The target is the UPF0237 protein Lreu_0941 from Lactobacillaceae, or possibly one domain of it: MKAVVSVLGEDQVGIIAKVSALLAQKQINILDVSQTIMDGNFVMMMSVMIPENLDSYQLTNEFTELGKEIGVEINLRNAKIYDAMHNL

The starting binder is an antibody Fv with a heavy and a light chain: VH: EVQLVQSGAEVKKPGESLKISCKGSGYDFEFYEIAWVRQMPGKGLEWMGMILPLASHTRYSPSFQGQVTISADKSITTAYLQWSSLKASDTAMYYCARQGTIETDTIDYWGQGTLVTVSS VL: DIVMTQTPLSSPVTLGQPASISCRSSQSLLASNGINYLSWLQQRPGQPPRLLIYKASNRYSGVPDRFSGSGAGTDFTLKISRVEAEDVGVYYCMQNLLYPETFGGGTKVEIK

Here is the predicted structure of the unmutated complex.
């Protein structure tokens, strides 16, 4: 299942490496990475492939906990969540 | 065991190109930043920049931006530092170092260093 | 860039006596997660640097307990409770909160 990991926060050392470590621990494949620095703000989007055996609610909680640990905002979104938001 | 093994000492003339290497072993190379650190003779340590091999993501210190190129080859777990045109002021010891992510969250392993001598 | 200022530049010490090294940063190293991103390194003569202390006060694996780190925010201290002959070398503080990572100017510890 394809998903997007978004990261927003101060441009601190090691953000990409720390997020990538959690993805590797979960055997989530990284498909693409796009990031920019905007006036000291780190903004990143990672396209990922999540194995179907993983619980998306539990994954969202783990990314939220990592975000608190490293001082950035991390959100996990998949195509179904995005599609549901556009059904108006 | 985590090891960083650097290429041997170099003696060069101004204007020559150079690429030095740092081979990592004993860990999952592509998931850890590798930094390059300069130490000029009798001086302190200067962070030059880093690469995260997984994404080929690089950052450079402003003092070194445009002066060197940092790269990596994941297939042979090797990071590189290169100059297109050396200057006498590039004479220094160059270290590679690994940025830890989980427990230490800092530079935790160092290579043995590569001495680069540039003289006319 | 975060400027790291170390004092003293040189610390001659009698064997078995304590040594204390100060490091001050130009801005706080305390991140929103409550961690101070300050490390101490030792460089023995003719050797690469090695990690002694991370996150201001955590002793790295294999580092003797005579080494301790303290401080927070902008002011940090490395202490050696009883200096031994193998402690001769240059000590650096380093911050890795923000790019570029930066080092203090170093403190040479030597036996007098």
């Amino acid at each position: 299942m394809k998903a997007v990991v978004s990261v927003l926060g101060e441009d601190q050392v090691g953000i990409i490496a720390k997020v990538s470590a959690l993805l590797a621990q979960k055997q989530i494949n990284i498909l693409d990475v796009s990031q920019t620095i905007m006036d000291g703000n780190f903004v990143m989007m990672m396209s990922v492939m999540i194995p179907e055996n993983l619980d998306s609610y539990q994954l969202t909680n783990e990314f939220t906990e990592l975000g608190k640990e490293i001082g950035v905002e991390i959100n996990l979104r998949n195509a179904k969540i995005y599609d549901a938001m556009h059904n108006l | 065991e985590v090891q960083l093994v650097q290429s041997g000492a170099e003696v060069k003339k101004p204007g020559e190109s150079l690429k030095i290497s740092c081979k990592g072993s004993g860990y999952d190379f592509e998931f850890y930043e590798i930094a390059w650190v300069r130490q000029m003779p009798g001086k302190g340590l200067e962070w030059m920049g880093m690469i995260l091999p997984l994404a080929s993501h690089t950052r450079y210190s402003p003092s070194f931006q445009g002066q060197v190129t940092i790269s990596a080859d994941k297939s042979i777990t090797t990071a590189y530092l290169q100059w297109s045109s050396l200057k006498a002021s590039d004479t220094a010891m160059y270290y590679c170092a690994r940025q830890g992510t989980i427990e230490t969250d800092t530079i935790d392993y160092w290579g043995q260093g590569t001495l680069v001598t540039v003289s006319s | 860039d975060i400027v790291m200022t170390q004092t003293p530049l040189s610390s001659p010490v009698t064997l078995g006596q304590p040594a204390s090294i100060s490091c001050r940063s130009s801005q706080s190293l305390l991140a929103s997660n409550g961690i101070n991103y300050l490390s101490w390194l030792q460089q023995r003569p003719g050797q690469p640097p090695r990690l002694l202390i991370y996150k201001a006060s955590n002793r790295y694996s294999g580092v003797p307990d005579r080494f301790s780190g303290s401080g927070a925010g902008t002011d940090f201290t490395l202490k050696i409770s009883r200096v031994e002959a193998e402690d001769v070398g240059v000590y650096y503080c380093m911050q890795n909160l923000l790019y570029p990572e930066t080092f203090g100017g170093g403190t040479k510890v030597e036996i007098k």

The site on the target includes a loop running from E10 to G14, a helix bearing I16, A17, K18, S20 and A24, and strand residues such as I30, V33 and I37. Binder residues are always marked heavy or light, and unmarked residues are the target's. Numbering runs sequentially along each chain.

All structures and binding outcomes here are computed, and none has been measured. Each variant is made from the incumbent, the best design so far, and compared with it.

## Variant 1: light Y99I

Light Y99, in CDR-L3, rests against V13 and hydrogen-bonds to the backbone of G14. With isoleucine here, is the variant predicted to be a stronger binder than the incumbent, or a weaker one?

Result: A far weaker one. It cannot be placed reliably on the target, so its contacts are unknown. Losing the tyrosine's hydrogen bond is a plausible cause.

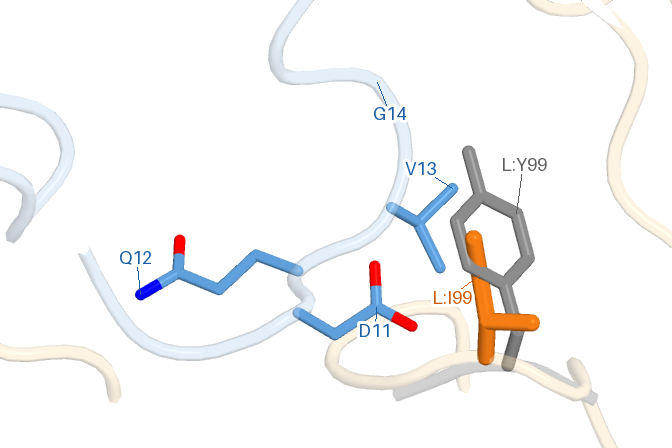
Light Y99I beside target D11, Q12, V13 and G14, with the old side chain gray, the new one orange and target residues blue. These views use one predicted model apiece and draw its polar contacts as dashes; the text follows the consensus of the predictions, so the two can differ.

## Variant 2: heavy F31L

Heavy F31, in CDR-H1, lies against S20 and A24 on the helix. Does a leucine retain, exceed or fall short of the incumbent's predicted binding?

Result: It exceeds it, and this variant becomes the incumbent. Leucine keeps the contact with A24 and gives up S20. A smaller hydrophobic side chain may fit this part of the helix more comfortably than a rigid ring.

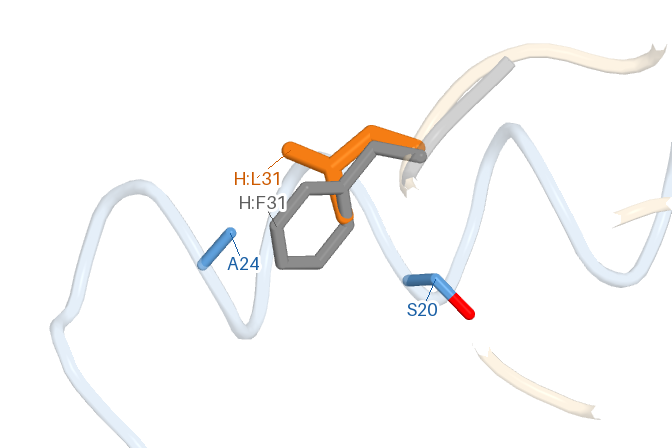
Heavy F31L with target S20 and A24.

## Variant 3: heavy H57L

Heavy H57, in CDR-H2, sits against I16. Which label fits the predicted effect of a swap to leucine: beneficial, detrimental or neutral?

Result: Detrimental, by a wide margin. No dependable bound structure emerges, so contacts cannot explain the loss. Placing a hydrophobic residue beside I16 is apparently not enough.

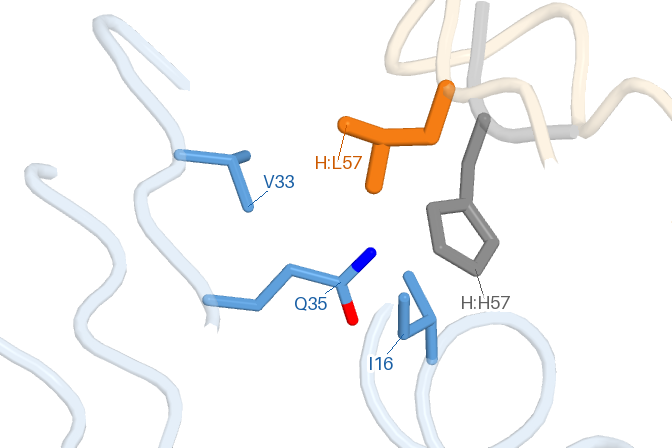
Heavy H57L with target I16, V33 and Q35.

## Variant 4: light Y99F

This swap keeps the ring of light Y99, which contacts V13 and the G14 backbone, and removes its hydroxyl. Is the binder expected to hold the target more or less tightly?

Result: Much less tightly, it seems, and its position on the target becomes uncertain. Since only the hydroxyl is missing, the hydrogen bond to G14 is probably an anchor, one that neither phenylalanine nor isoleucine can supply.

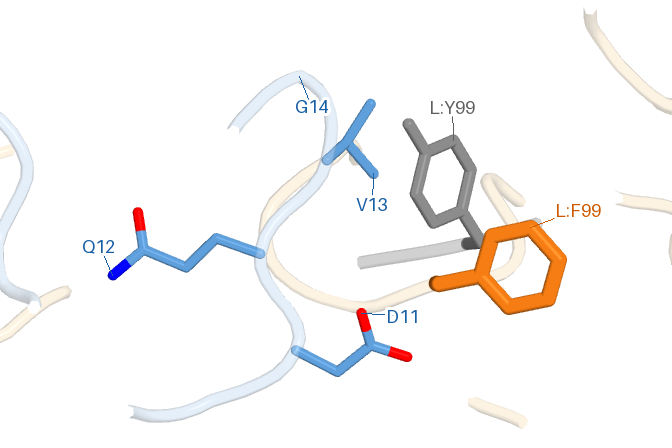
Light Y99F with target D11, Q12, V13 and G14.

## Variant 5: heavy E33D and light N33L

Heavy E33, in CDR-H1, grazes V13, G14 and A17. Light N33, in CDR-L1, hydrogen-bonds to the backbone of E69. Do these swaps make a stronger or a weaker predicted binder?

Result: A much weaker one, with no trustworthy placement. Leucine's side chain cannot form that hydrogen bond, and aspartate has less reach than glutamate. Either swap, or both, could be responsible.

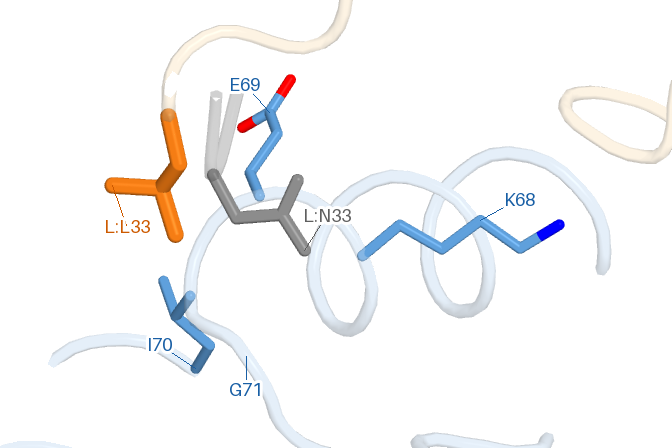
Light N33L with target K68, E69, I70 and G71, the old binder overlaid on the new pose.

## Variant 6: light L98R

Light L98, in CDR-L3, only brushes D11, Q12 and V13. With arginine, does computed binding match, exceed or fall short of the incumbent's?

Result: It exceeds it, and the swap is carried forward. Arginine lies along E10, forms a salt bridge with it and hydrogen-bonds to the D11 backbone. Its length and positive charge appear well suited to this acidic loop.

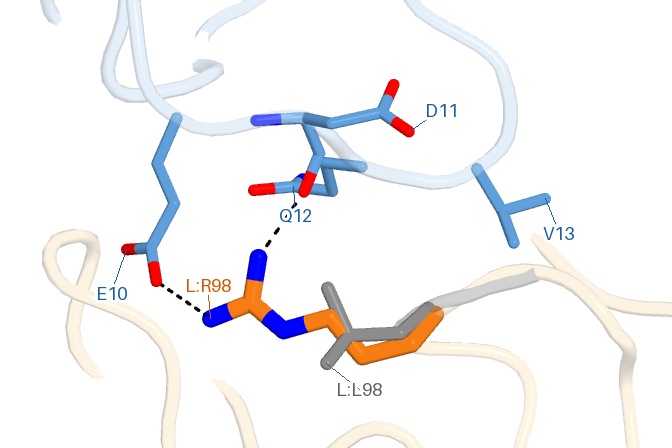
Light L98R with target E10, D11, Q12 and V13.

## Variant 7: light R98Q

Glutamine, polar but uncharged, replaces the light R98 that engages E10 and the D11 backbone. Is the swap predicted to be beneficial, detrimental or neutral?

Result: Detrimental. Glutamine merely skims D11 and V13, and neighbouring light L97 loses its packing against Q12. Polarity alone seems a poor substitute for arginine's charge and reach.

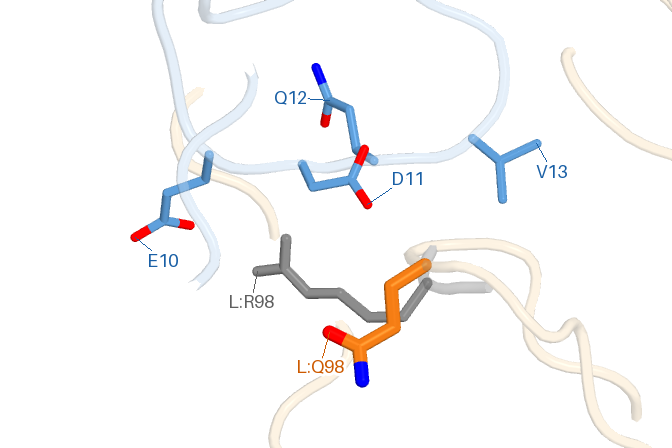
Light R98Q with target E10, D11, Q12 and V13.

## Variant 8: heavy R59N

Heavy R59, in CDR-H2, forms a salt bridge with D11 and leans on I37. After a swap to asparagine, is modelled binding tighter or looser?

Result: Looser, it seems. Asparagine makes no lasting contact with the target. It has no charge to pair with D11 and is probably too short to reach I37.

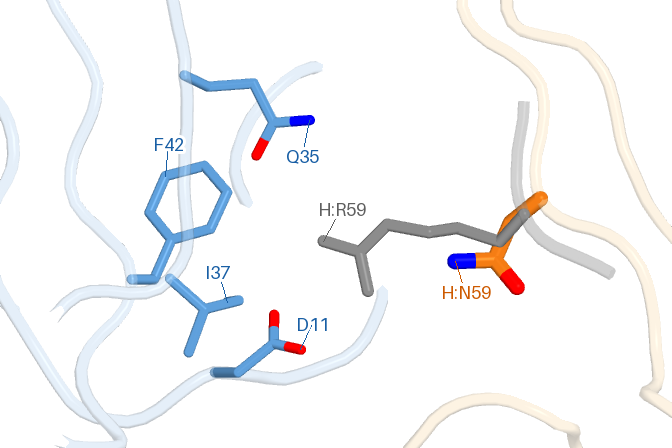
Heavy R59N with target D11, Q35, I37 and F42.

## Variant 9: heavy R59Q and light S32R

Heavy R59, the partner of D11 and I37, becomes glutamine. Light S32, in CDR-L1 and just within reach of G71, becomes arginine. Is the predicted binder stronger or weaker than the incumbent?

Result: Weaker. Heavy Q59 only grazes Q35 and I37. Light R32 lies against E10 and forms a salt bridge with it, while light R98 loses its packing there. Heavy L54 gains contact with S20, and light N33 with I70. The likeliest reading is that these gains cannot replace the D11 salt bridge, though the light-chain arginines may also compete for E10.

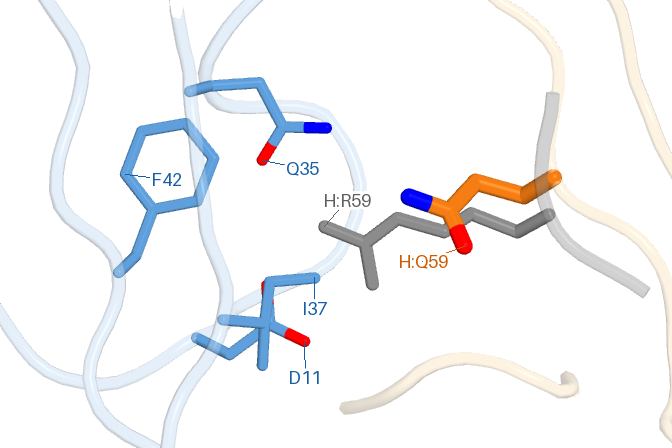
Heavy R59Q with target D11, Q35, I37 and F42.

## Variant 10: light R98F

An aromatic ring replaces light R98, which pairs with E10 and bonds to the D11 backbone. Does the variant retain, exceed or fall short of the incumbent's predicted binding?

Result: It falls short. Phenylalanine rests against E10 and Q12 but offers neither the salt bridge nor the hydrogen bond. This suggests that arginine does more than fill space.

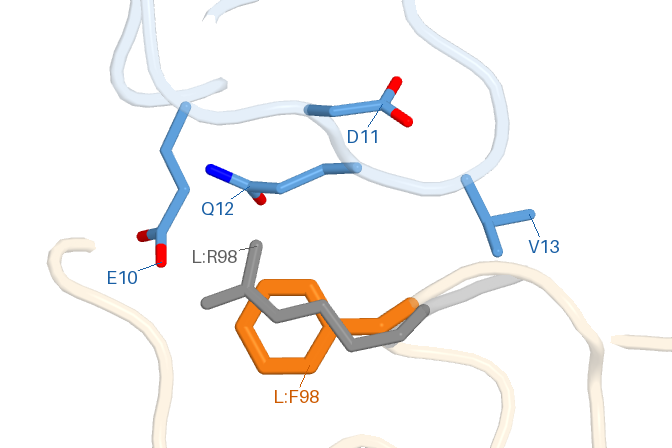
Light R98F with target E10, D11, Q12 and V13.

## Variant 11: light N96P and light R98L

In CDR-L3, light N96, which brushes V13, becomes proline, while light R98, the partner of E10 and D11, returns to leucine. Is the computed effect beneficial, detrimental or neutral?

Result: Detrimental. Both new residues make only glancing contact with the target loop. Heavy Q99 gains packing against V13, and heavy R59 loses it against I37. Undoing the arginine swap could account for the decline, so proline's own effect is unclear.

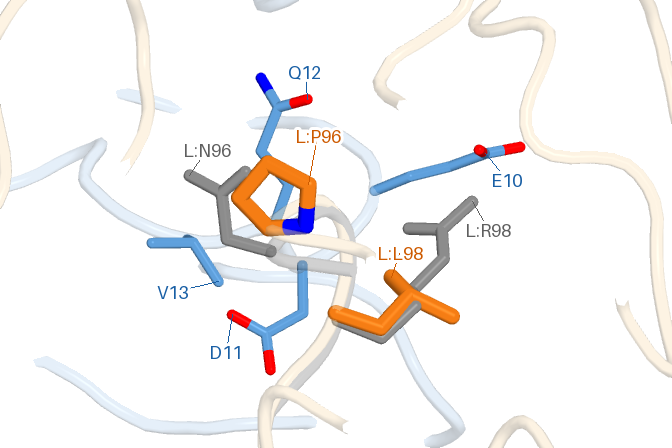
Light R98L and light N96P with target E10, D11, Q12 and V13.

## Variant 12: heavy A55S and light E101L

Heavy A55, in CDR-H2, skims I16, and light E101, in CDR-L3, sits against V13. With serine and leucine in their places, is the binder expected to hold on more or less tightly?

Result: More tightly, it seems, and both swaps enter the incumbent. Each position keeps its contact, although heavy R59 loses its packing against I37. Leucine is plausibly a better neighbour for hydrophobic V13 than a charged glutamate, but neither swap is tested alone.

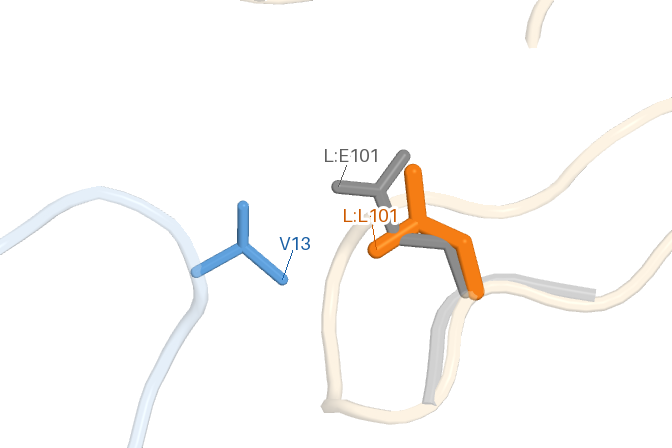
Light E101L with target V13.

## Variant 13: heavy L54K, S55V and H57I

In CDR-H2, heavy L54 rests on I30, heavy S55 grazes I16, and heavy H57 lies against I16. Do lysine, valine and isoleucine, respectively, give a stronger or a weaker predicted binder?

Result: A stronger one, which becomes the incumbent. Heavy K54 still meets I30, heavy V55 now packs against I30 and V33, and heavy I57 keeps I16. Fuller coverage of this hydrophobic patch may explain the gain, though no single swap can be credited. The contrast with heavy H57L could reflect isoleucine's different branching or its changed neighbours.

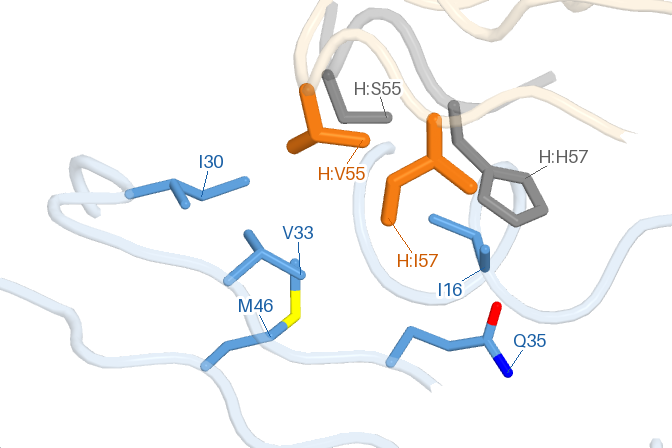
Heavy H57I and heavy S55V with target I16, I30, V33, Q35 and M46.

## Variant 14: heavy L52W

Heavy L52, in CDR-H2, nestles against I16 and A17. With tryptophan, does modelled binding match, exceed or fall short of the incumbent's?

Result: It falls far short. Tryptophan packs against I16 and V33, leaving A17 to heavy T101. The contacts alone do not explain so large a drop, but the bulky ring may disturb the fit against the helix.

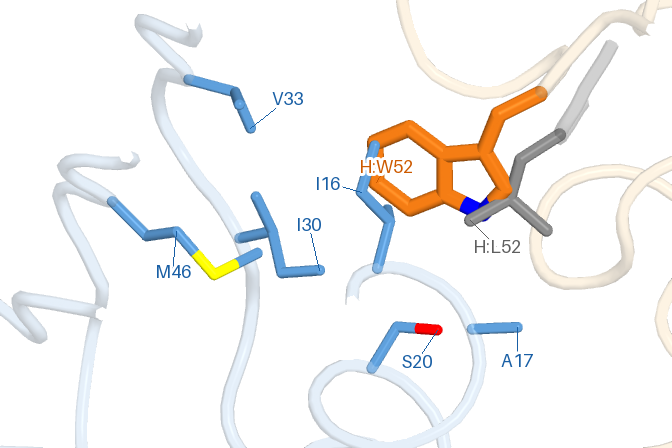
Heavy L52W with target I16, A17, S20, I30, V33 and M46.

## Variant 15: heavy L52Y and light R98D

Tyrosine replaces heavy L52 against I16 and A17, and aspartate replaces light R98 against E10 and D11. Is the pair predicted to be beneficial, detrimental or neutral?

Result: Strongly detrimental. Tyrosine keeps leucine's contacts and adds a hydrogen bond to S20, while heavy I102 gains contact with K18 and light N33 with I70. However, light D98 hardly reaches the loop, and light L97 loses its packing against Q12. Negative charge near E10 and D11 is probably unfavourable, and the ring's bulk may add to the cost.

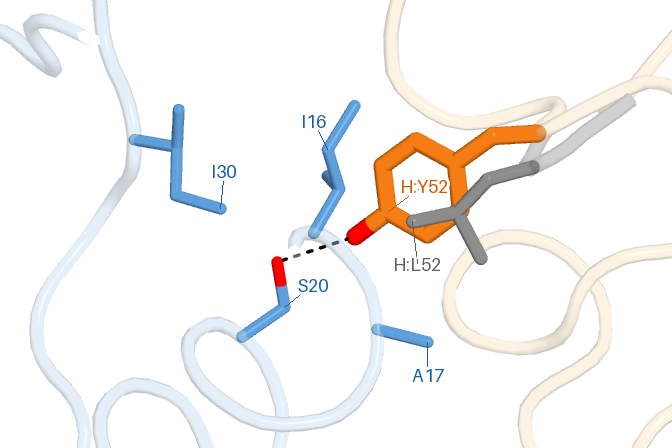
Heavy L52Y with target I16, A17, S20 and I30.

## Variant 16: light Y37G

Light Y37, in CDR-L1, makes faint contact with Q12 and K18. After glycine removes its side chain, is predicted binding tighter or looser?

Result: Apparently neither, and the incumbent stays. Glycine has no persistent target contact, and packing against Q12 passes from light L97 to light Y99. Light Y37 seems to contribute little to the interface.

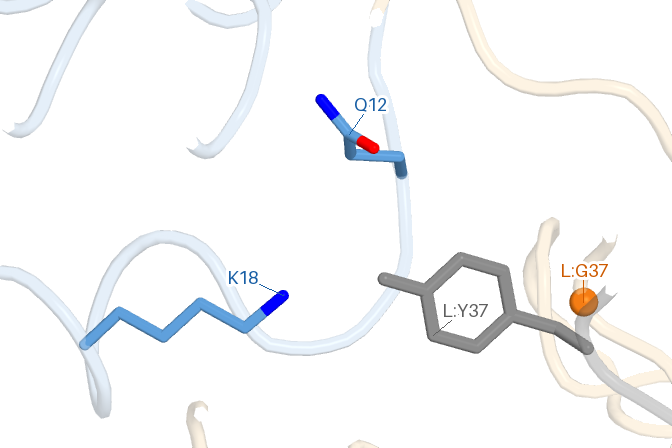
Light Y37G with target Q12 and K18.

## Variant 17: heavy E33S and light N96H

Heavy E33 lightly touches V13, G14 and A17, and light N96 brushes V13. With serine and histidine in their places, is the predicted binder stronger or weaker?

Result: Weaker. Heavy S33 grazes only A17, and light H96 still just reaches V13. Such small contact changes neither explain the loss nor show which swap causes it.

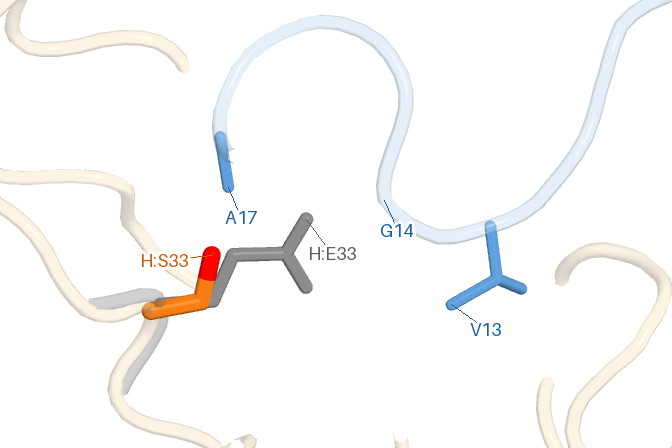
Heavy E33S with target V13, G14 and A17.

## The overall best

The best design is variant 13: VH: EVQLVQSGAEVKKPGESLKISCKGSGYDFELYEIAWVRQMPGKGLEWMGMILPKVSITRYSPSFQGQVTISADKSITTAYLQWSSLKASDTAMYYCARQGTIETDTIDYWGQGTLVTVSS VL: DIVMTQTPLSSPVTLGQPASISCRSSQSLLASNGINYLSWLQQRPGQPPRLLIYKASNRYSGVPDRFSGSGAGTDFTLKISRVEAEDVGVYYCMQNLRYPLTFGGGTKVEIK

Relative to the start, it carries heavy F31L, L54K, A55V and H57I, with light L98R and E101L. Its predicted binding is far better than the start's, and its interface is modelled with confidence.

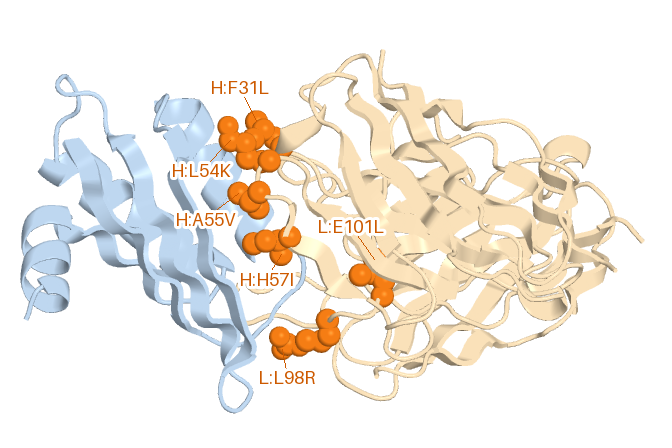
The whole final complex, with the target pale blue, the binder pale orange and side chains that differ from the start as orange spheres.

## What this target wants

At the target loop, the predictions favor specific polar partners: tyrosine at light 99 for the G14 backbone, arginine at light 98 for E10, and arginine at heavy 59 for D11, where it also meets I37 in the final design. Light L97 bonds backbone to backbone with V13, and leucine at light 101, introduced alongside another swap, packs against the same valine.

Across the helix and strands, they favor moderately sized aliphatic side chains: leucine at heavy 31 for A24 and at heavy 52 for I16 and A17. Heavy K54, V55 and I57 are favored as a set over I16, I30 and V33. The final model also retains the salt bridge from heavy D105 to K18 and the hydrogen bond from light N33 to the E69 backbone, though neither is tested alone.

The predictions argue against removing the light Y99 hydroxyl, putting neutral or acidic residues in place of the interface arginines, and placing a large ring at heavy 52. Heavy H57L on its own also fares badly. Heavy E33 and light N96 deserve caution despite their faint contacts, since every paired swap involving either weakens predicted binding.